# Reading a minibinder's interface with a fibronectin type-III domain

A phenylalanine sits between a histidine and a leucine in a long loop of our target, a fibronectin type-III domain-containing protein from Fischerella. Here we vary a 94-residue minibinder against it, comparing each design with the best design so far. All structures and binding outcomes are computed, not measured.

Target sequence: MSKKYLGTVLATLTTLGGLGTLTLLLTPISVVQAGFGNDNIGCAYDRPCIDNLYQDGNSLVIHWNGQENYDTYNVRWSRPGKDEVQIKRPGGGSGDFRVNNVYSGTTYTFKVQGCNTHFLGRSTCSPWEQQSITAN

Starting binder: GEWLNRLRAAGQYPDANMEDATLEELREQLERLRLELEIARRLMDQYREEARRQGKPEEAIELIERVEREVVKKYERDIRRLERRIERREAAEQ

The two are predicted to dock like this:
Amino acid sequence: MSKKYLGTVLATLTTLGGLGTLTLLLTPISVVQAGFGNDNIGCAYDRPCIDNLYQDGNSLVIHWNGQENYDTYNVRWSRPGKDEVQIKRPGGGSGDFRVNNVYSGTTYTFKVQGCNTHFLGRSTCSPWEQQSITAN
Amino acid sequence: GEWLNRLRAAGQYPDANMEDATLEELREQLERLRLELEIARRLMDQYREEARRQGKPEEAIELIERVEREVVKKYERDIRRLERRIERREAAEQ
Repeated sequence: MSKKYLGTVLATLTTLGGLGTLTLLLTPISVVQAGFGNDNIGCAYDRPCIDNLYQDGNSLVIHWNGQENYDTYNVRWSRPGKDEVQIKRPGGGSGDFRVNNVYSGTTYTFKVQGCNTHFLGRSTCSPWEQQSITAN
Repeated sequence: GEWLNRLRAAGQYPDANMEDATLEELREQLERLRLELEIARRLMDQYREEARRQGKPEEAIELIERVEREVVKKYERDIRRLERRIERREAAEQ
């Protein structure tokens, strides 16, 4: 239940265990929670939002929130010196993708767009959302 | 046949990458989506009428109606997204 809490507590909430604190300028909680312009950390609303991009061992993992459902997603990824790769991923409200065997010190760039197929036409796709990460 | 080749060719093109589209191209795409929605509604009405004329069971009519709702929902969603994108672009070109 979380109501969250709330709510009330909003006025001076503490986090857990009694700090809600905020305390302070009203900001602690707002800073921690969705004080950003978009729900997904500055992402534009008209495309998927990459909400996690991290390294897991010698792989890079990207996760995105579609911000709405799409029929499919396209993912592009690249690193210096190689042609960009594009692949199609399943649709839904979110998705993920993994690149294995990454090179330490190399910066990888990922792009994601969502596409819907229309009854009478080709797919209509969102603009690309992009982020980069340098592998360790 | 030829329509299969056209479908295959259509699947080979990346569709509507609007990232670099001009405002005029966005407006043209919006007009296209609106026209396609109108045509789709008319086609689904025709399918429903034909099914009734053939005496199809109510389950078949309900299926046609469900398909129509999903078709309309997708068009309307993308129309709204494109309208908002056009609005932002118009504001930025002041």

## Design 1: D15->P + A16->F + M44->F

Q: What happens with proline and phenylalanine in the binder's first loop, plus phenylalanine in helix 2?

A: Predicted binding is greatly improved. The start has no reliable placement on the target. Now P15 rests on target S123, F16 lies against target R122 and T124, and F44 meets target F119. The F16 backbone also hydrogen-bonds to the backbones of target S123 and C125. A stiffer loop and more nonpolar surface may both help, though their effects cannot be separated. All three substitutions carry forward.

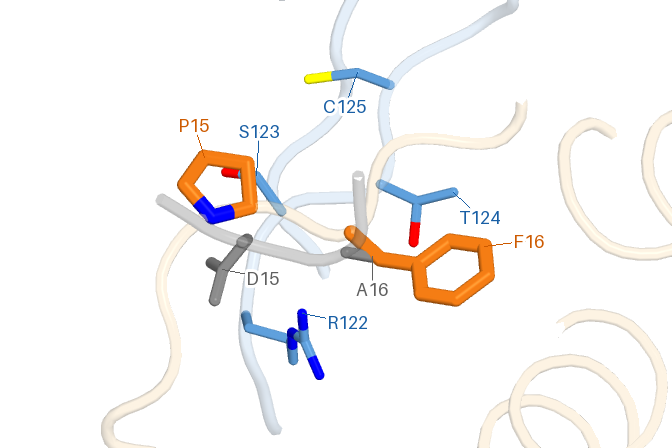
D15->P + A16->F by target R122 to C125 (blue), with old side chains (gray) overlaid on the pose of the new ones (orange). These views use one predicted model apiece and draw its polar contacts as dashes; the text follows the consensus of the predictions, so the two can differ.

## Design 2: F16->T

Q: Can threonine replace the loop's phenylalanine?

A: This design comes out far behind in the prediction. T16 only grazes target C125, losing the packing and backbone bonds of F16. The binder shifts, and its P14 and M18 lose backbone bonds too. The ring probably holds the loop in position for pairing.

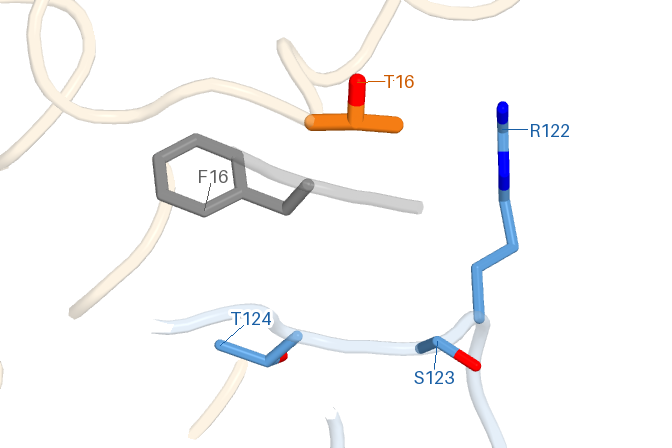
F16->T beside target R122, S123 and T124.

## Design 3: A40->K

Q: What does lysine do in place of this helix 2 alanine?

A: Predicted binding is sharply reduced. A40 lightly touches target F119 and L120, whereas the variant has no dependable pose. A long, charged side chain likely fits poorly beside these nonpolar residues.

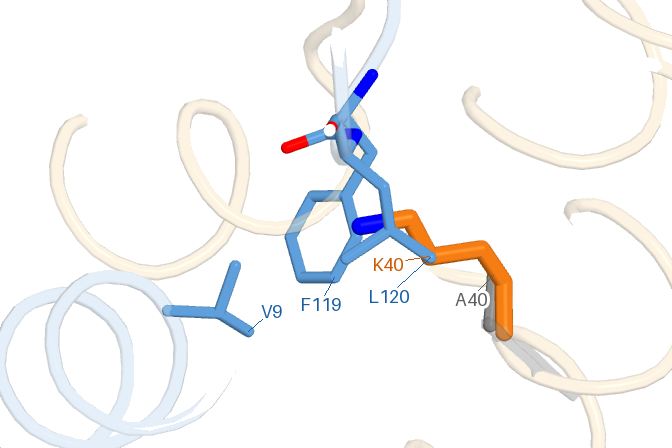
A40->K, overlaid on the earlier pose, near target V9, F119 and L120.

## Design 4: R8->V + P15->D + V71->G

Q: What if helix 1, the loop and helix 3 change together?

A: The design comes out behind in the prediction. Position 8 has no stable contact either way, and D15 still meets target S123 while adding C125. V71 presses on target F119, which glycine hardly reaches. That lost cover may matter, even though binder V67 and Y75 now contact the ring.

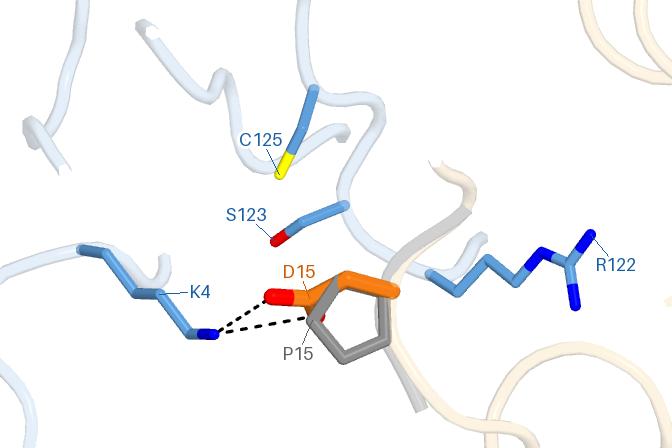
P15->D near target R122, S123 and C125.

## Design 5: R66->A

Q: What follows from trimming this helix 3 arginine?

A: Predicted binding is essentially unchanged. Neither residue holds a contact with the target. The binder shifts, gaining packing on target V9 and losing the salt bridge from its R88 to target D46. Design 1 remains the best design so far.

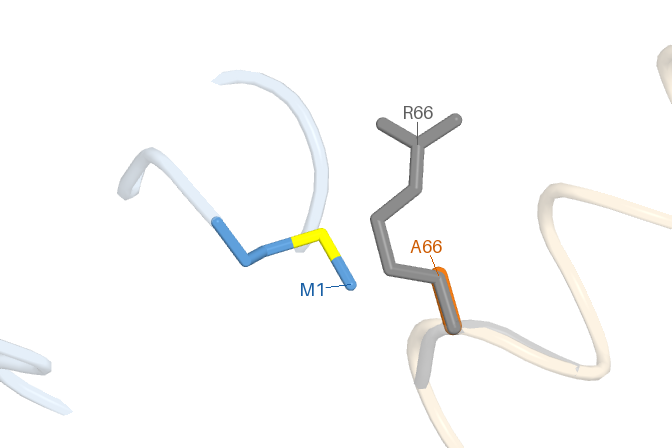
R66->A near target M1, with the old binder overlaid on the new pose.

## Design 6: Y13->G

Q: How does the loop respond when tyrosine becomes glycine?

A: This design comes out ahead in the prediction. Y13 lies against target R122, which G13 only brushes. As the pose shifts, binder R81 trades a salt bridge with target E68 for a hydrogen bond to the backbone of target N69. The contacts do not clearly explain the gain, although glycine's flexibility may let the loop settle better. Y13->G carries forward into the new best design so far.

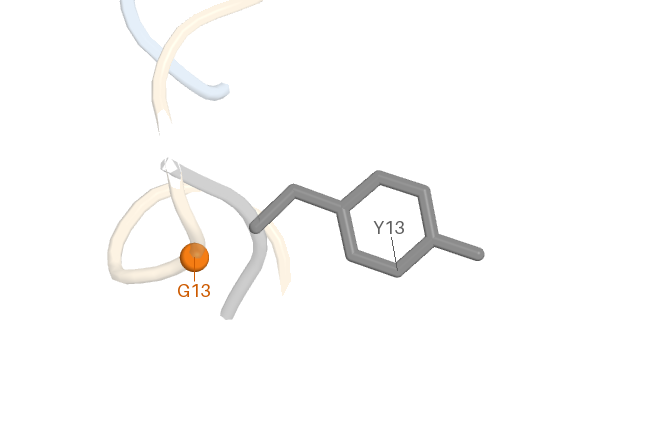
Y13->G, with the old binder overlaid on the new pose.

## Design 7: R8->F + E19->S + R81->W

Q: What if two helical arginines become aromatic and a loop glutamate becomes serine?

A: Predicted binding is greatly reduced. F8 gains contact with target L120. S19 keeps a hydrogen bond to the backbone of target W128 but loses packing there and on P127. W81 still lies against target D46 and Y70, without arginine's hydrogen bonds to N69 and Y70. Together, the losses seem to outweigh the new contact.

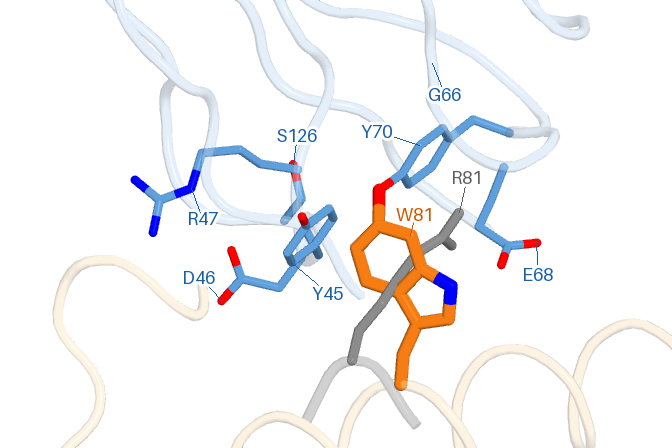
R81->W among target Y45, D46, E68 and Y70.

## Design 8: P15->D + Y47->L + K56->Y

Q: How do two loop substitutions fare alongside leucine in helix 2?

A: They come out far behind in the prediction. D15 keeps proline's partners, and position 56 has none before or after. L47 loses tyrosine's contact with target L16, while binder R80 loses its salt bridge to target E68. Shorter reach at 47 and a looser loop at 15 are both plausible causes.

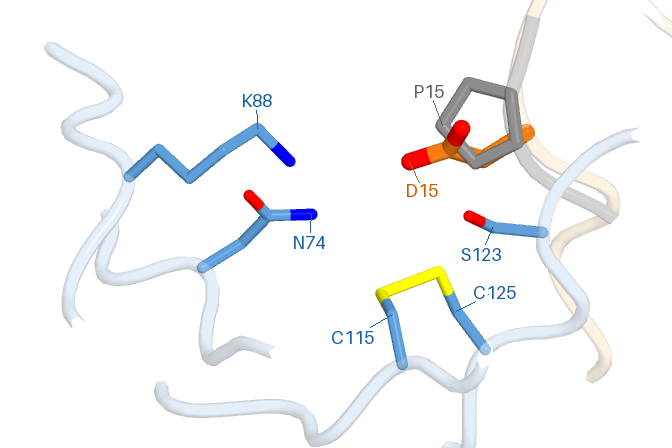
P15->D near target K88, S123 and C125.

## Design 9: R8->V + P15->D + D78->S

Q: What does serine in helix 3 do, together with valine in helix 1 and aspartate in the loop?

A: Predicted binding is reduced. Contacts at 8 and 15 do not change. S78 preserves hydrogen bonds to target N116 and H118 but packs only against T124, and binder K74 lets go of target N116 and T117. Aspartate may fill this spot better.

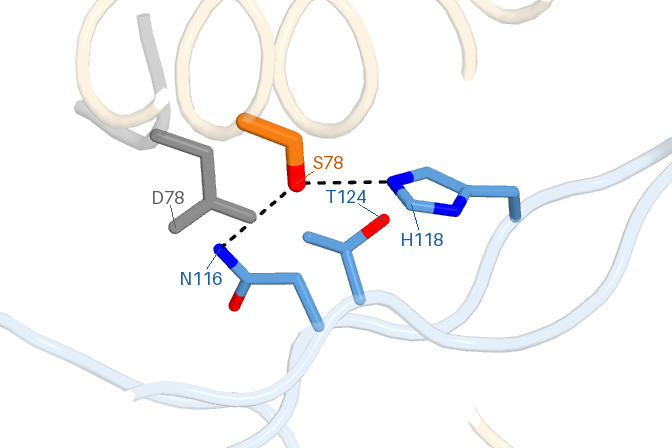
D78->S beside target N116, H118 and T124.

## Design 10: L35->M + E36->K + V71->L

Q: What comes of a charge reversal in helix 2 and two nonpolar swaps?

A: The design falls far behind in the prediction, with no trustworthy pose. Beforehand, E36 touches target L120, V71 touches target F119, and L35 has no lasting contact. The reversed charge or crowding at 71 could be responsible.

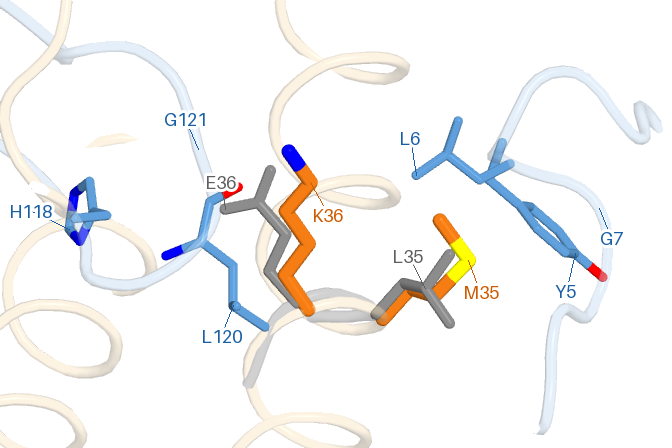
L35->M + E36->K, overlaid on the earlier pose, near target H118, L120 and G121.

## Design 11: Q46->L

Q: What does leucine do in place of this helix 2 glutamine?

A: It leaves predicted binding about unchanged. The pose moves, but neither side chain steadily engages the target, so the added nonpolar surface apparently has nothing to cover. Design 6 stays the best design so far.

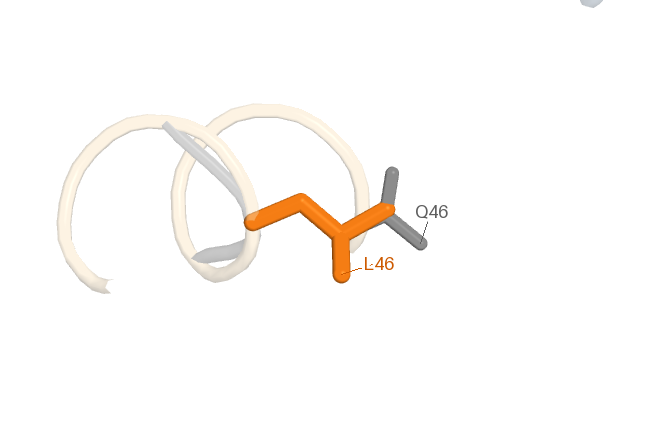
Q46->L, with the old binder overlaid on the new pose.

## Design 12: L4->V + E19->D + Q46->R

Q: What if side chains shorten in helix 1 and the loop while helix 2 gains a charge?

A: Predicted binding is reduced. V4 skims target L120 as leucine does, D19 retains the contacts with target P127 and W128, and position 46 stays unengaged. The binder shifts and rearranges some polar bonds, but the contacts offer no clear explanation.

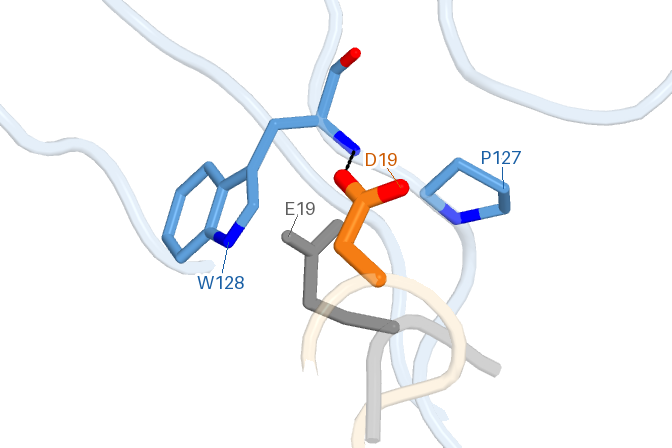
E19->D beside target P127 and W128.

## Design 13: Y47->F + V71->G + D78->S

Q: How do three smaller side chains fare in helices 2 and 3?

A: They land far behind in the prediction. F47 loses target L16, G71 scarcely reaches target F119, and S78 loses target N116 while keeping a hydrogen bond to H118. Thinning several contacts at once probably adds up.

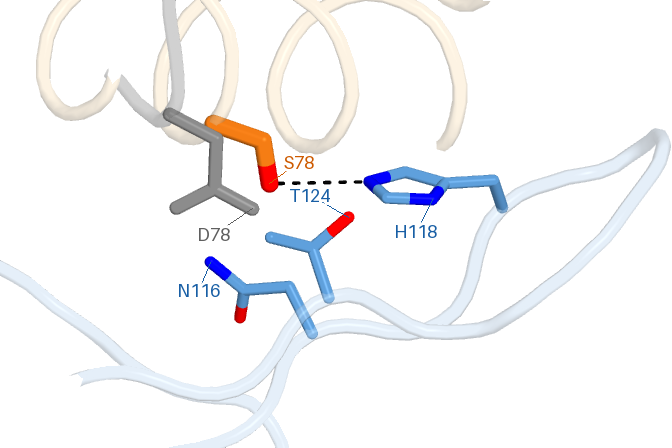
D78->S with target N116, H118 and T124.

## Design 14: R8->K + L43->F + F44->V

Q: Can helix 2's phenylalanine move one position earlier, with lysine in helix 1?

A: The variant comes out behind in the prediction. Position 43 switches from target L120 to F119, V44 loses contact with F119, and position 8 remains unengaged. The relocated ring seems an incomplete replacement for the original pair.

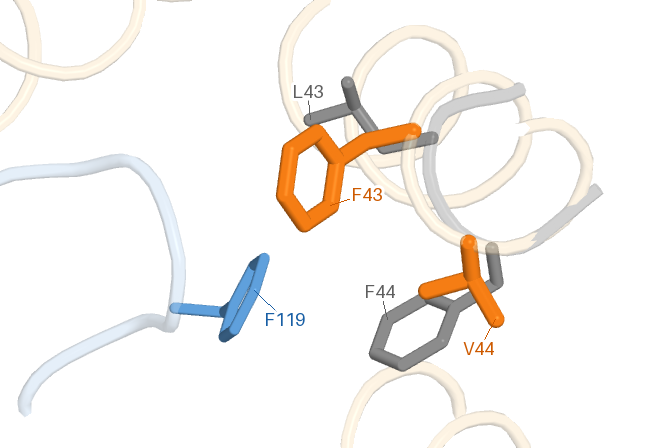
L43->F + F44->V by target F119, with the old binder overlaid on the new pose.

## Design 15: P15->D + A40->L + V71->A

Q: What if helix 2 gains bulk, helix 3 loses some, and the loop takes aspartate?

A: Predicted binding is strongly reduced. L40 sits more firmly on target F119 than alanine does, but A71 loses that ring. D15 keeps the same partners. Binder M18, D78 and R80 each lose a contact, suggesting that the shifted pose disturbs the wider interface.

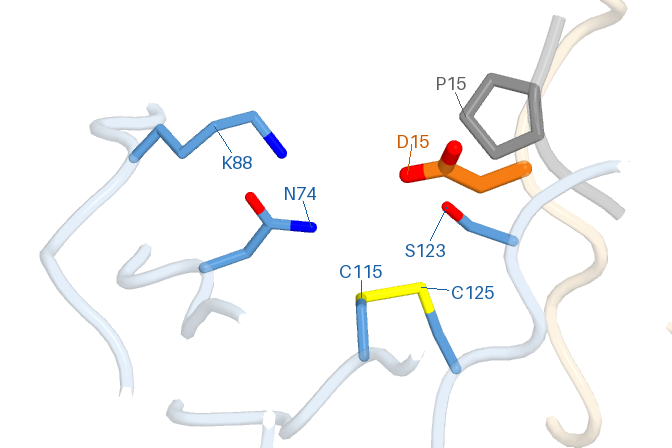
P15->D with target K88, S123 and C125.

## Design 16: L63->Q + V71->A + K74->L

Q: What is the effect of three substitutions along helix 3?

A: The prediction puts this design behind. Position 63 has no stable partner, and here A71 still reaches target F119. L74 keeps lysine's packing on target D71 and N116 but cannot form its salt bridge to D71 or its hydrogen bond to the T117 backbone. Those polar losses are a likely contributor.

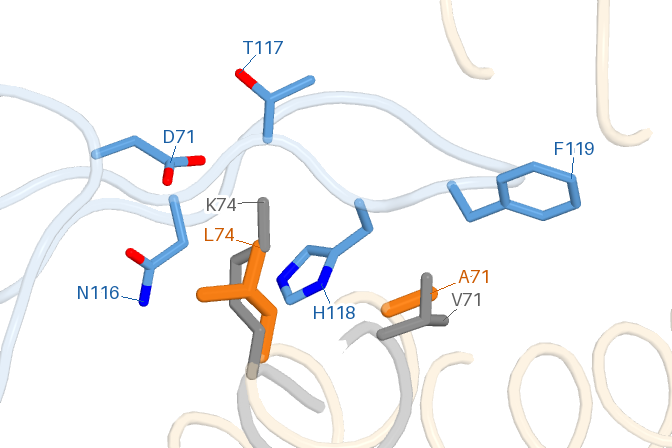
V71->A + K74->L near target D71, N116, T117 and F119.

## Design 17: R8->W + Y75->H + R77->S

Q: How does tryptophan in helix 1 combine with histidine and serine in helix 3?

A: Predicted binding is much reduced. Position 8 stays unengaged. H75 still meets target H118 but loses tyrosine's hydrogen bond to the target L120 backbone, perhaps for lack of reach. S77 replaces packing on target E68 with a hydrogen bond. No single substitution can be blamed.

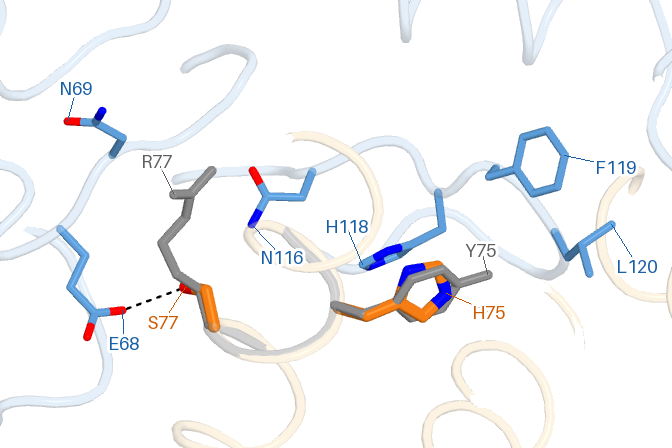
Y75->H + R77->S near target E68, H118 and L120, with the old binder overlaid on the new pose.

## Design 18: A10->G + Y75->F + D78->P

Q: What happens with glycine in helix 1, and phenylalanine and proline in helix 3?

A: The design comes out far behind in the prediction and cannot be placed reliably. A10 has no steady contact to lose, but F75 lacks the hydroxyl for bonding to target L120, and P78 cannot reproduce aspartate's bonds to target N116 and H118. Proline and glycine may also destabilize their helices.

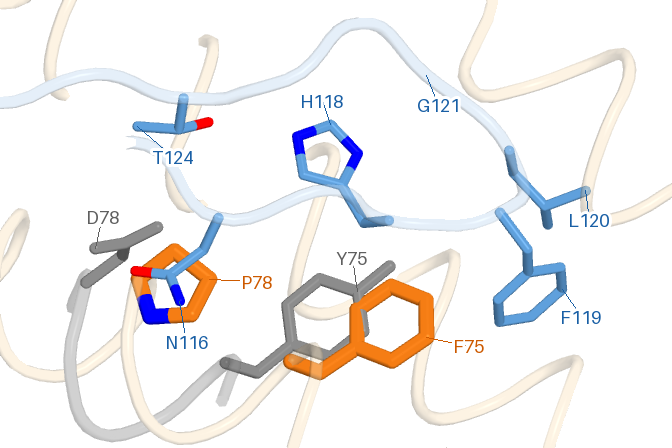
Y75->F + D78->P near target N116, H118, L120 and T124.

## The best design overall

Design 6 ranks highest, with predicted binding greatly improved over the start. It carries Y13->G + D15->P + A16->F + M44->F.

Final binder: GEWLNRLRAAGQGPPFNMEDATLEELREQLERLRLELEIARRLFDQYREEARRQGKPEEAIELIERVEREVVKKYERDIRRLERRIERREAAEQ

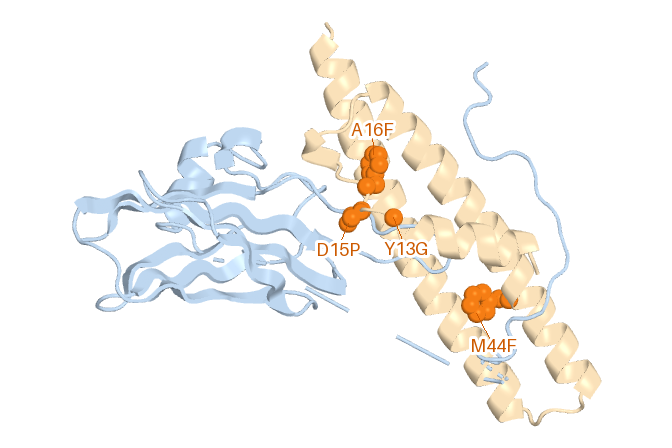
The final complex, with the target pale blue, the binder pale orange and side chains that differ from the start as orange spheres.

## What this target wants from a binder

The predictions favor a binder loop that pairs backbone to backbone with target S123 and C125. Single substitutions support phenylalanine over threonine at binder position 16, and glycine over tyrosine at 13. Proline at 15 is favored too, though only tested in combinations.

Around target F119 and L120, they favor closely fitted nonpolar side chains: binder L43, F44 and V71, with a small alanine at 40. Along helix 3, they favor polar groups that reach their partners: binder K74 to target D71, Y75 to the target L120 backbone, D78 to target N116 and H118, and R81 to target N69 and Y70. Binder R80, R85 and R88 add salt bridges to target E68 and D46. Apart from position 40, these preferences rest on grouped substitutions or modelled contacts alone.

The predictions argue against lysine at 40 and, less directly, against resizing V71, putting proline in helix 3 or stripping its hydrogen-bonding groups. Lone substitutions at the noncontacting binder positions 46 and 66 make little predicted difference.